The target was a response regulatory domain-containing protein from the Bacteroidota/Chlorobiota group.

Target sequence: MKKLLIVDDEKDYLNSLVVSLRKKFDITFATNYSSALGELQKGVDIALIDIRLVKNDEKNIDGLKILEWIKMNKPEISAFIMSSYTEFSYAEHALNLGAKHFFKKPIDIISLTAILQEKG

Starting minibinder sequence: NSLTEEEKEALFEELREAATKEYAEKTGMTEEEARERLGFPPETFARLLDIFGVEAIRSFVEN

A model of the two together, with the target as the first chain:
Amino acid sequence: MKKLLIVDDEKDYLNSLVVSLRKKFDITFATNYSSALGELQKGVDIALIDIRLVKNDEKNIDGLKILEWIKMNKPEISAFIMSSYTEFSYAEHALNLGAKHFFKKPIDIISLTAILQEKG
Amino acid sequence: NSLTEEEKEALFEELREAATKEYAEKTGMTEEEARERLGFPPETFARLLDIFGVEAIRSFVEN
């Protein structure tokens, strides 16, 4: 099974994704920028990253910074972005940084699994 | 069928401007800095159309 990193600071949603995806992927997770980099350095095949990782900070784009780190340091990792909002500028930026797909939350688990398996 | 190439080009230009303003506002940078950061290559617009659909993009640029 491919190793999937999920990065999201919303712990309940993160746990729901882990439960839903663990049948298909070997899952590791992180809730912030620093721990995400730690998991990336250990080695993963796929990363699913929320853009905003600091609660109550509307300007936070730590997920895009993680994506940029992947592009520069481990471009072999298949990176995917998710967000609770339709943020066209962030979606555009993520795709330019090499993200394979942008998911708007709430994400349909069947679609998510299929796209991660196809493009991951 | 739903959009001609001319309509796509016009929508792309509108999206570029609206998204540049959104990025600047949300990040606190100037529009000039945001424009440089985003870039807006045409292939990315095609992917945004695919992900969000024409109606979502039109609603965004019109507001």

All structures and outcomes here were predicted rather than measured, and real binding may differ.

## Mutant 1

The binder replacements p.Arg37Lys and p.Pro41Asn left predicted binding about the same. Lys37, in helix 2, lay against the target's His93 as arginine had, while Asn41, in a loop, exchanged proline's packing on target Asn96 for a hydrogen bond. Both positions kept their partners, and the starting design was retained.

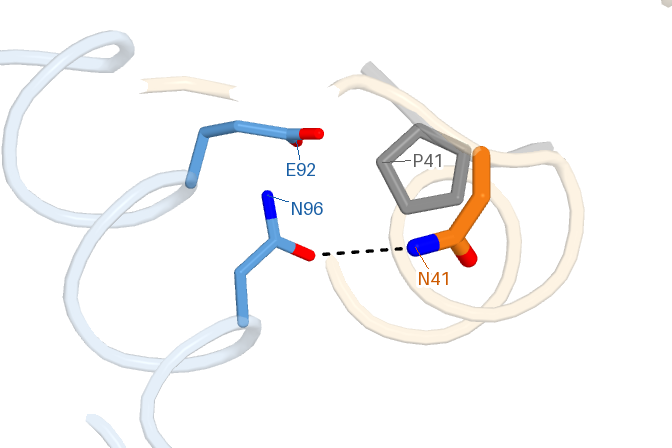
Binder p.Pro41Asn beside target Glu92 and Asn96, with the old side chain gray, the new one orange and target residues blue. Only one of the repeated predictions is pictured each time, with dashes for its possible hydrogen bonds; the text follows the consensus of the predictions, so the two can differ.

## Mutant 2

Combining p.Glu22Gln and p.Phe40Ile gave a poorer predicted binder, with no reliable placement on the target. The binder's Glu22, in helix 1, had hydrogen-bonded to target Ser89 and the backbone of Phe88 and Ser89; neutral glutamine may accept such bonds less strongly. Isoleucine may also have disturbed the packing of loop residue Phe40 against target Glu92.

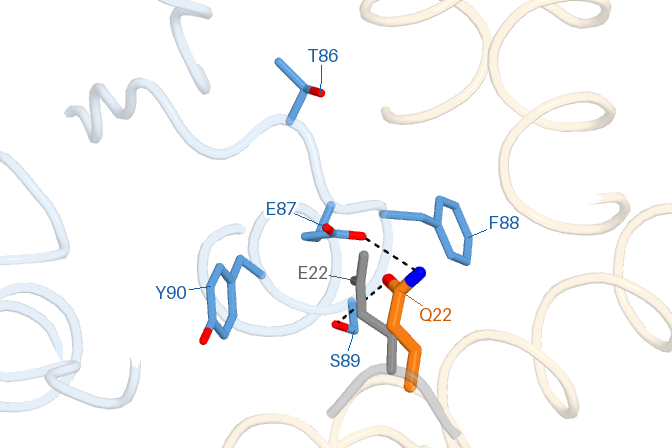
Binder p.Glu22Gln with target residues Thr86 through Tyr90.

## Mutant 3

Together, p.Lys26Ala and p.Leu38Val were predicted to weaken binding. The complex became uncertain, leaving only the old contacts as clues. Alanine could not replace the salt bridge from binder Lys26 to target Glu87, and valine may have been too short to match leucine's fit against target Ser89, Glu92 and His93.

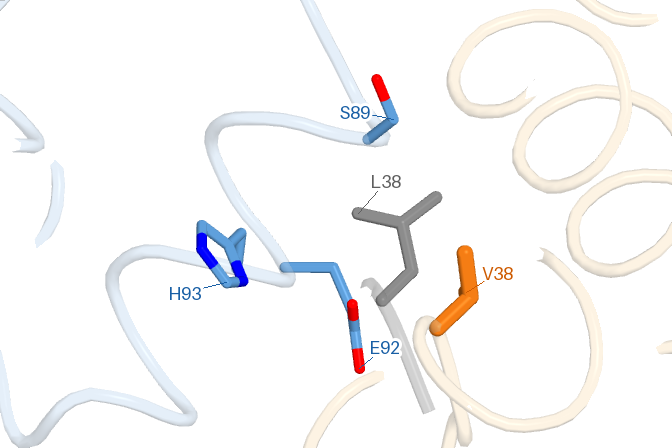
Binder p.Leu38Val beside target Ser89, Glu92 and His93.

## Mutant 4

The predicted effect of p.Gly39Arg with p.Ile51Phe was negative, and no dependable binding arrangement emerged. The binder's Gly39 had only grazed target Glu92, but glycine permits loop shapes that arginine adopts less readily. In helix 3, Ile51 had rested on target Leu95 and His101, where an aromatic ring may have been too bulky.

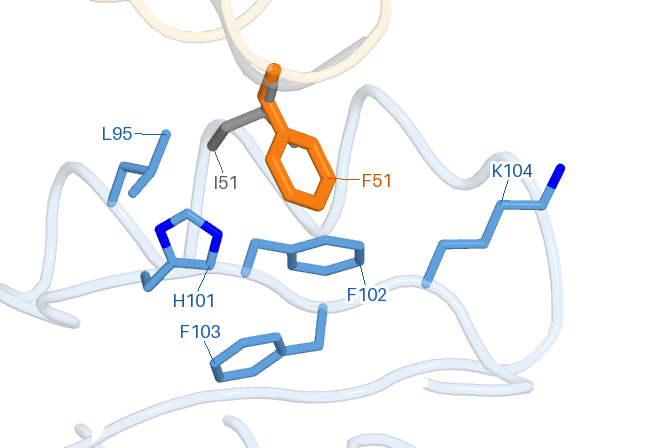
Binder p.Ile51Phe near target Leu95, His101 and Phe102.

## Mutant 5

With p.Glu22Arg, p.Phe40Leu and p.Leu48Tyr, the design was expected to be a weaker binder, and its placement was unresolved. Arginine removed the hydrogen-bond-accepting carboxylate at binder position 22, and position 40 lost its ring. Tyrosine may have crowded the site where Leu48, in helix 3, had met target Ala91, Glu92 and Leu95.

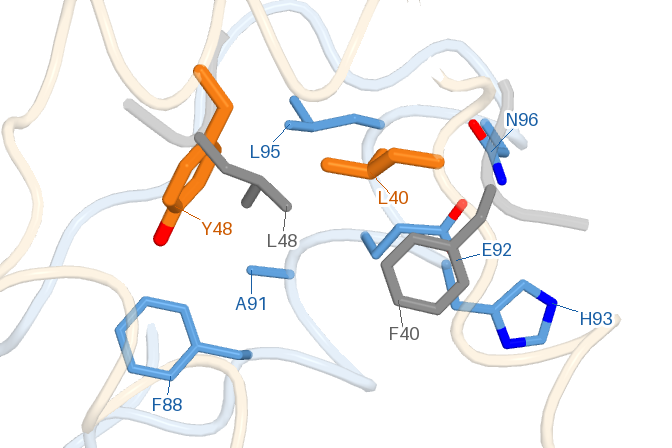
Binder p.Leu48Tyr and p.Phe40Leu, laid onto the earlier pose, near target Ala91, Glu92 and Leu95.

## Mutant 6

Predicted binding was essentially unchanged by p.Lys26Met and p.Thr44Tyr, although the binder shifted. Its residue 26 left target Glu87 and Tyr90 for Ile61 and His93, giving up a salt bridge, while residue 44 switched its hydrogen bond from target Asn96 to Glu92. Binder Glu22 lost contacts, but Arg37 gained a salt bridge to target Glu68. Gains and losses apparently balanced, and neither replacement was kept.

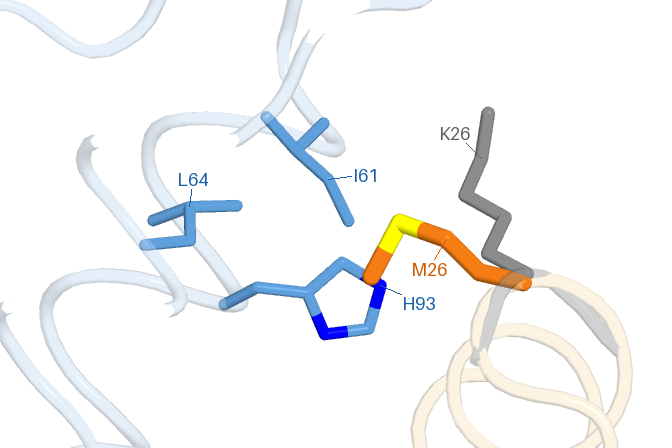
Binder p.Lys26Met with target Ile61, Leu64 and His93, the old binder laid onto the new pose.

## Mutant 7

Introducing p.Phe40Leu and p.Phe60Gly made predicted binding weaker and left the structure of the complex in doubt. The binder lost two rings, one that had lain against target Glu92 and another, in helix 4, against target Phe88. Glycine offers no side chain for packing and may also have loosened that helix.

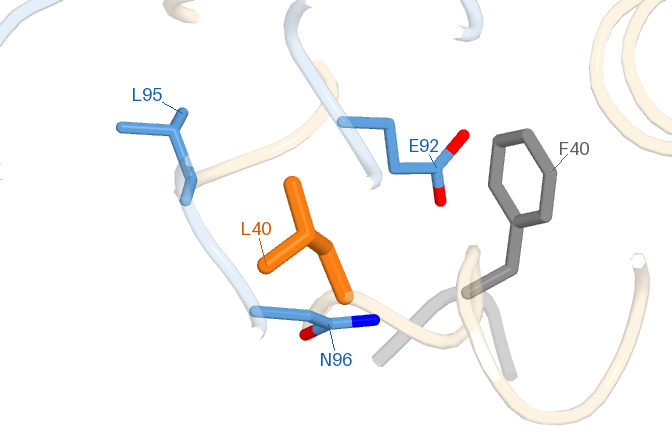
Binder p.Phe40Leu beside target Glu92, Leu95 and Asn96.

## Mutant 8

The mutant carrying p.Leu15Ile and p.Tyr23Ile was a poorer predicted binder and could not be positioned reliably. In the binder's helix 1, Leu15 had touched target Phe88, while Tyr23 had covered target Ser89 and Tyr90 and hydrogen-bonded to His93. Isoleucine branches close to the backbone and probably could not span the surface that tyrosine had covered.

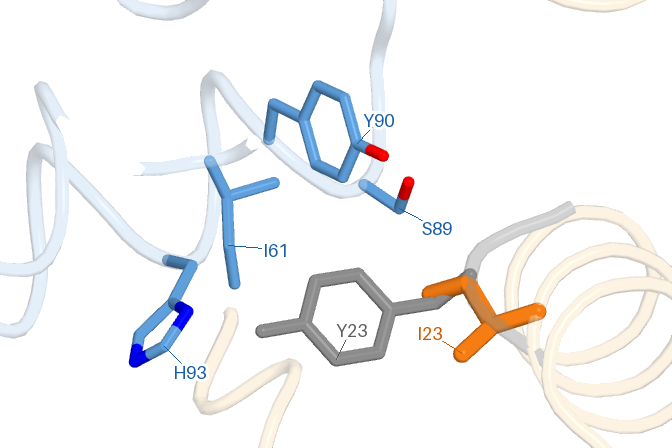
Binder p.Tyr23Ile, laid onto the earlier pose, with target Ile61, Ser89, Tyr90 and His93.

## Mutant 9

The pair p.Arg37Glu and p.Pro41Tyr had a roughly neutral predicted effect and was not kept. The binder's Glu37 only brushed target His93, Tyr41 lay against target Asn96, and binder Glu22 and Leu38 lost some contact. Tolerance of both a charge reversal and a large ring suggested that positions 37 and 41 were permissive in this design.

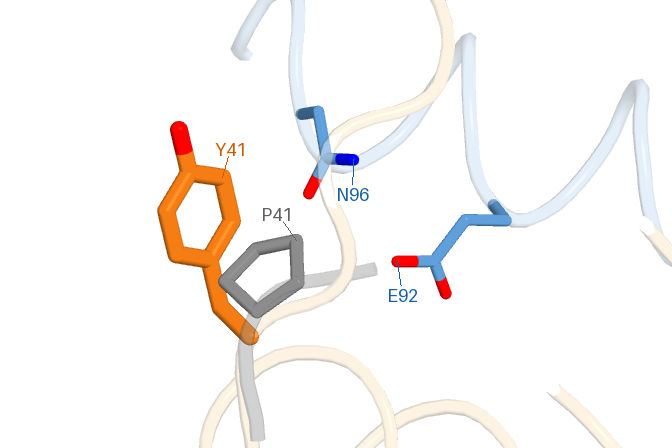
Binder p.Pro41Tyr near target Glu92 and Asn96.

## Mutant 10

Predicted binding was weaker with p.Leu15Ser and p.Tyr23Arg, and no trustworthy complex emerged. Small, polar serine probably gave up hydrophobic contact with target Phe88, while flexible, charged arginine may have been a poor substitute for a ring against target Ser89 and Tyr90. The starting sequence remained the best design so far.

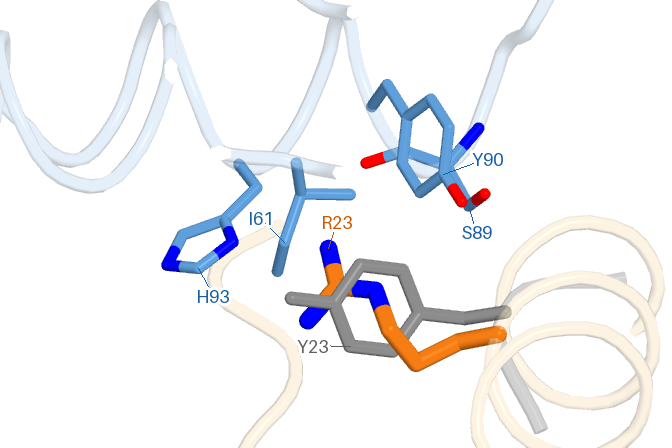
Binder p.Tyr23Arg, laid onto the earlier pose, with target Ile61, Ser89, Tyr90 and His93.

## Mutant 11

The replacements p.Leu15Phe, p.Tyr23Phe and p.Pro41Asn were predicted to strengthen binding greatly. The binder's Phe15 reached target Glu92 as well as Phe88. Its Phe23 stayed against target Ser89 and Tyr90, and met His93 through packing instead of a hydrogen bond. Binder Asn41 hydrogen-bonded to target Asn96, which also gained packing from binder Thr44.

Since Asn41 had brought no evident gain in mutant 1, broader packing by the phenylalanines was a plausible explanation, though neither was tested alone. All three replacements were carried forward in the best design so far.

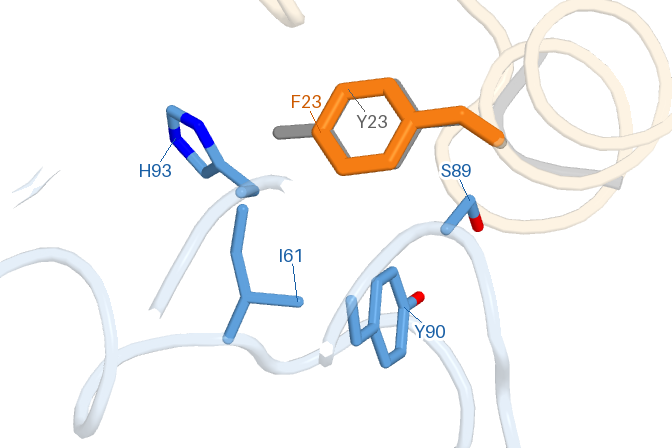
Binder p.Tyr23Phe among target Ile61, Ser89, Tyr90 and His93.

## Mutant 12

Adding p.Ala19Phe, p.Phe40Tyr and p.Phe60Met had a negative predicted effect. Where binder Ala19 had touched only target Ser89, Phe19 also reached Phe88 and Glu92. Binder Phe15 lost those same partners, suggesting that rings one helical turn apart competed for space. The binder's Met60 still met target Phe88, but its Tyr40 made no lasting contact and Asn41 lost its hydrogen bond. New contacts, including a salt bridge from binder Arg16 to target Glu92, apparently did not compensate.

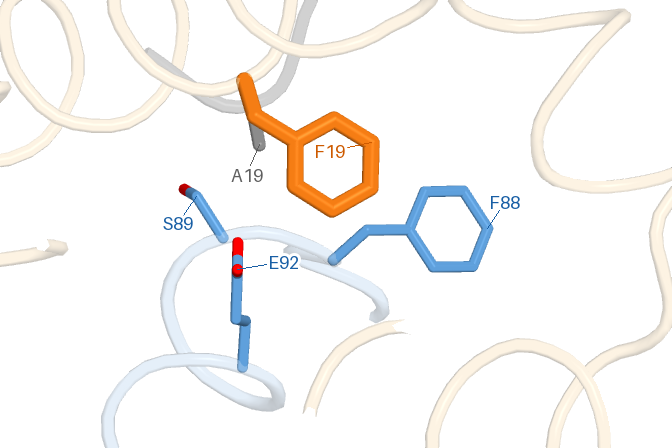
Binder p.Ala19Phe beside target Phe88, Ser89 and Glu92.

## Mutant 13

With p.Phe15Trp, p.Phe52Met and p.Phe60Leu, the design was a far poorer predicted binder, lacking any convincing placement. All three binder phenylalanines had contacted target Phe88, and Phe52, in helix 3, had also met target Thr86, Ala91 and Phe102. The replacements were still hydrophobic, so this patch probably depended on shape as well.

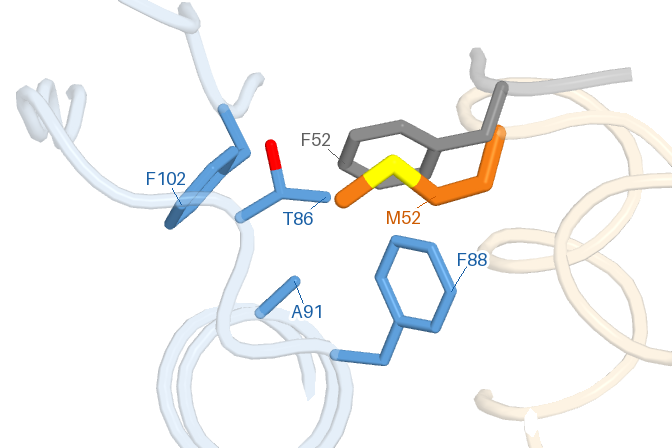
Binder p.Phe52Met with target Thr86, Phe88, Ala91 and Phe102.

## Mutant 14

The mutant combining p.Thr20Val and p.Arg37Lys was expected to be a much stronger binder than mutant 11. There, binder Arg37 had formed a salt bridge with target Glu68; Lys37 instead rested on target His93. Target Glu92 gained a salt bridge from binder Arg16 and lost packing from binder Phe40.

These contacts did not readily explain so large a gain, and Lys37 had been part of a neutral pair in mutant 1. Neither threonine nor valine at position 20 consistently touched the target, so any contribution was probably indirect, perhaps through the packing of helix 1. Both replacements were kept, making this the best design so far.

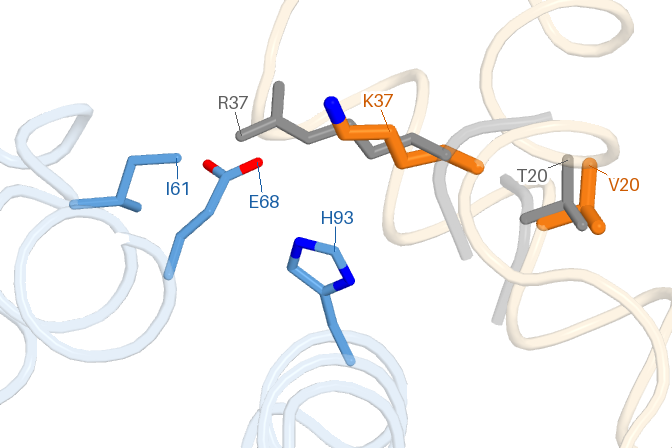
Binder p.Arg37Lys and p.Thr20Val with target Ile61, Glu68 and His93.

## Mutant 15

Together, p.Phe52Lys and p.Ala56Asn were predicted to weaken binding. The binder's Lys52 kept contact with target Phe88 but lost Thr86, Ala91 and Phe102, a largely nonpolar patch probably ill suited to a charge. Binder Asn56 engaged target Phe88 more than alanine had, but contacts rearranged elsewhere and the binder's Arg16 lost its salt bridge.

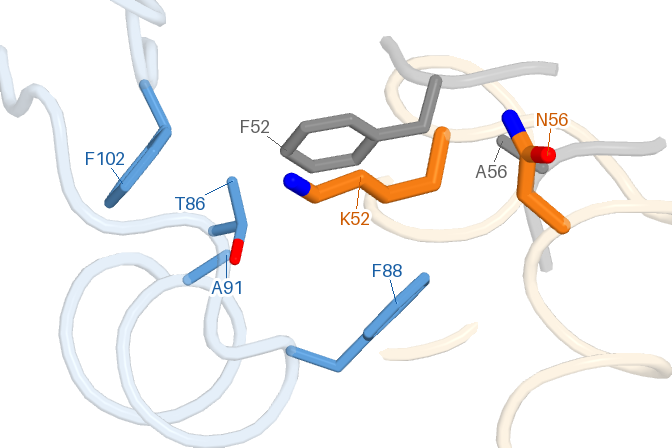
Binder p.Phe52Lys and p.Ala56Asn near target Thr86, Phe88, Ala91 and Phe102.

## Mutant 16

For p.Leu38Val with p.Arg47Glu, predicted binding was weaker. The binder's Val38 still met target Glu92 and His93, and added Ser89, but lacked leucine's backbone hydrogen bond to Asn96. In helix 3, Arg47 had lain against target Leu95 and hydrogen-bonded to the backbone of Ala99 and Lys100. Glutamate cannot donate those bonds and scarcely reached Leu95. These losses, along with the salt bridges of binder Arg16 and Lys26, apparently outweighed any relief of repulsion from target Lys119.

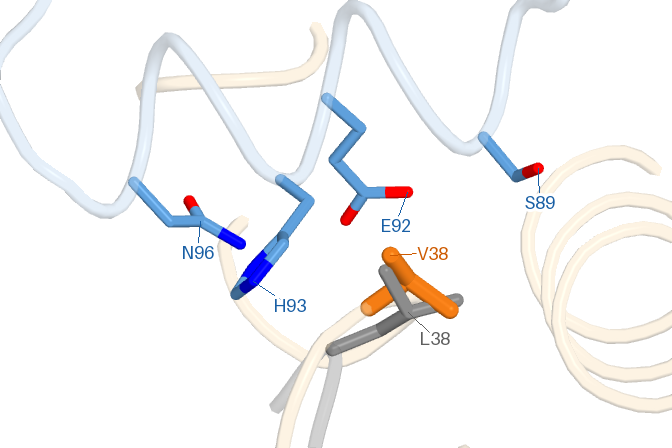
Binder p.Leu38Val with target Ser89, Glu92, His93 and Asn96.

## What the predictions favored

Mutant 14 was the best design overall and a far better predicted binder than the start. It carried p.Leu15Phe, p.Thr20Val, p.Tyr23Phe, p.Arg37Lys and p.Pro41Asn.

Final sequence: NSLTEEEKEALFEEFREAAVKEFAEKTGMTEEEAREKLGFNPETFARLLDIFGVEAIRSFVEN

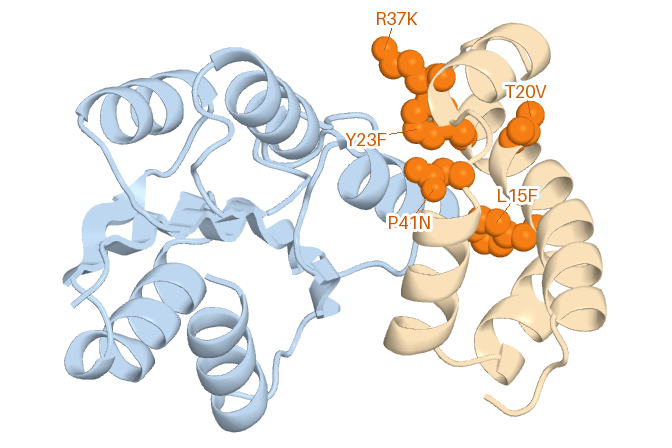
The final complex, with the target pale blue, the binder pale orange and side chains that differ from the start as orange spheres.

Because replacements always came in groups, preferences at single positions remained inferences. The predictions favored surrounding target Phe88 with the binder's Phe15, Phe52, Ile57 and Phe60, while keeping position 19 small. They favored phenylalanine at binder position 23 against target Ser89, Tyr90 and His93, leucine at 38, and aliphatic side chains at 48 and 51 against target Leu95.

Around this packing, the favored polar contacts joined binder Glu22 to the target backbone at Phe88 and Ser89, and binder Arg47 to that at Ala99 and Lys100. Binder Thr44 hydrogen-bonded to target Asn96, while binder Arg16 and Lys26 paired with target Glu92 and Glu87, respectively. The binder's Val20 and Lys37 were favored as a pair, and position 41 appeared tolerant.

The predictions argued against combinations that removed the binder's rings at 23, 40, 52 or 60, added bulk at 19, 39, 48 or 51, put a charge at 52, or sacrificed the hydrogen bonds that Glu22 and Arg47 made to the target's backbone.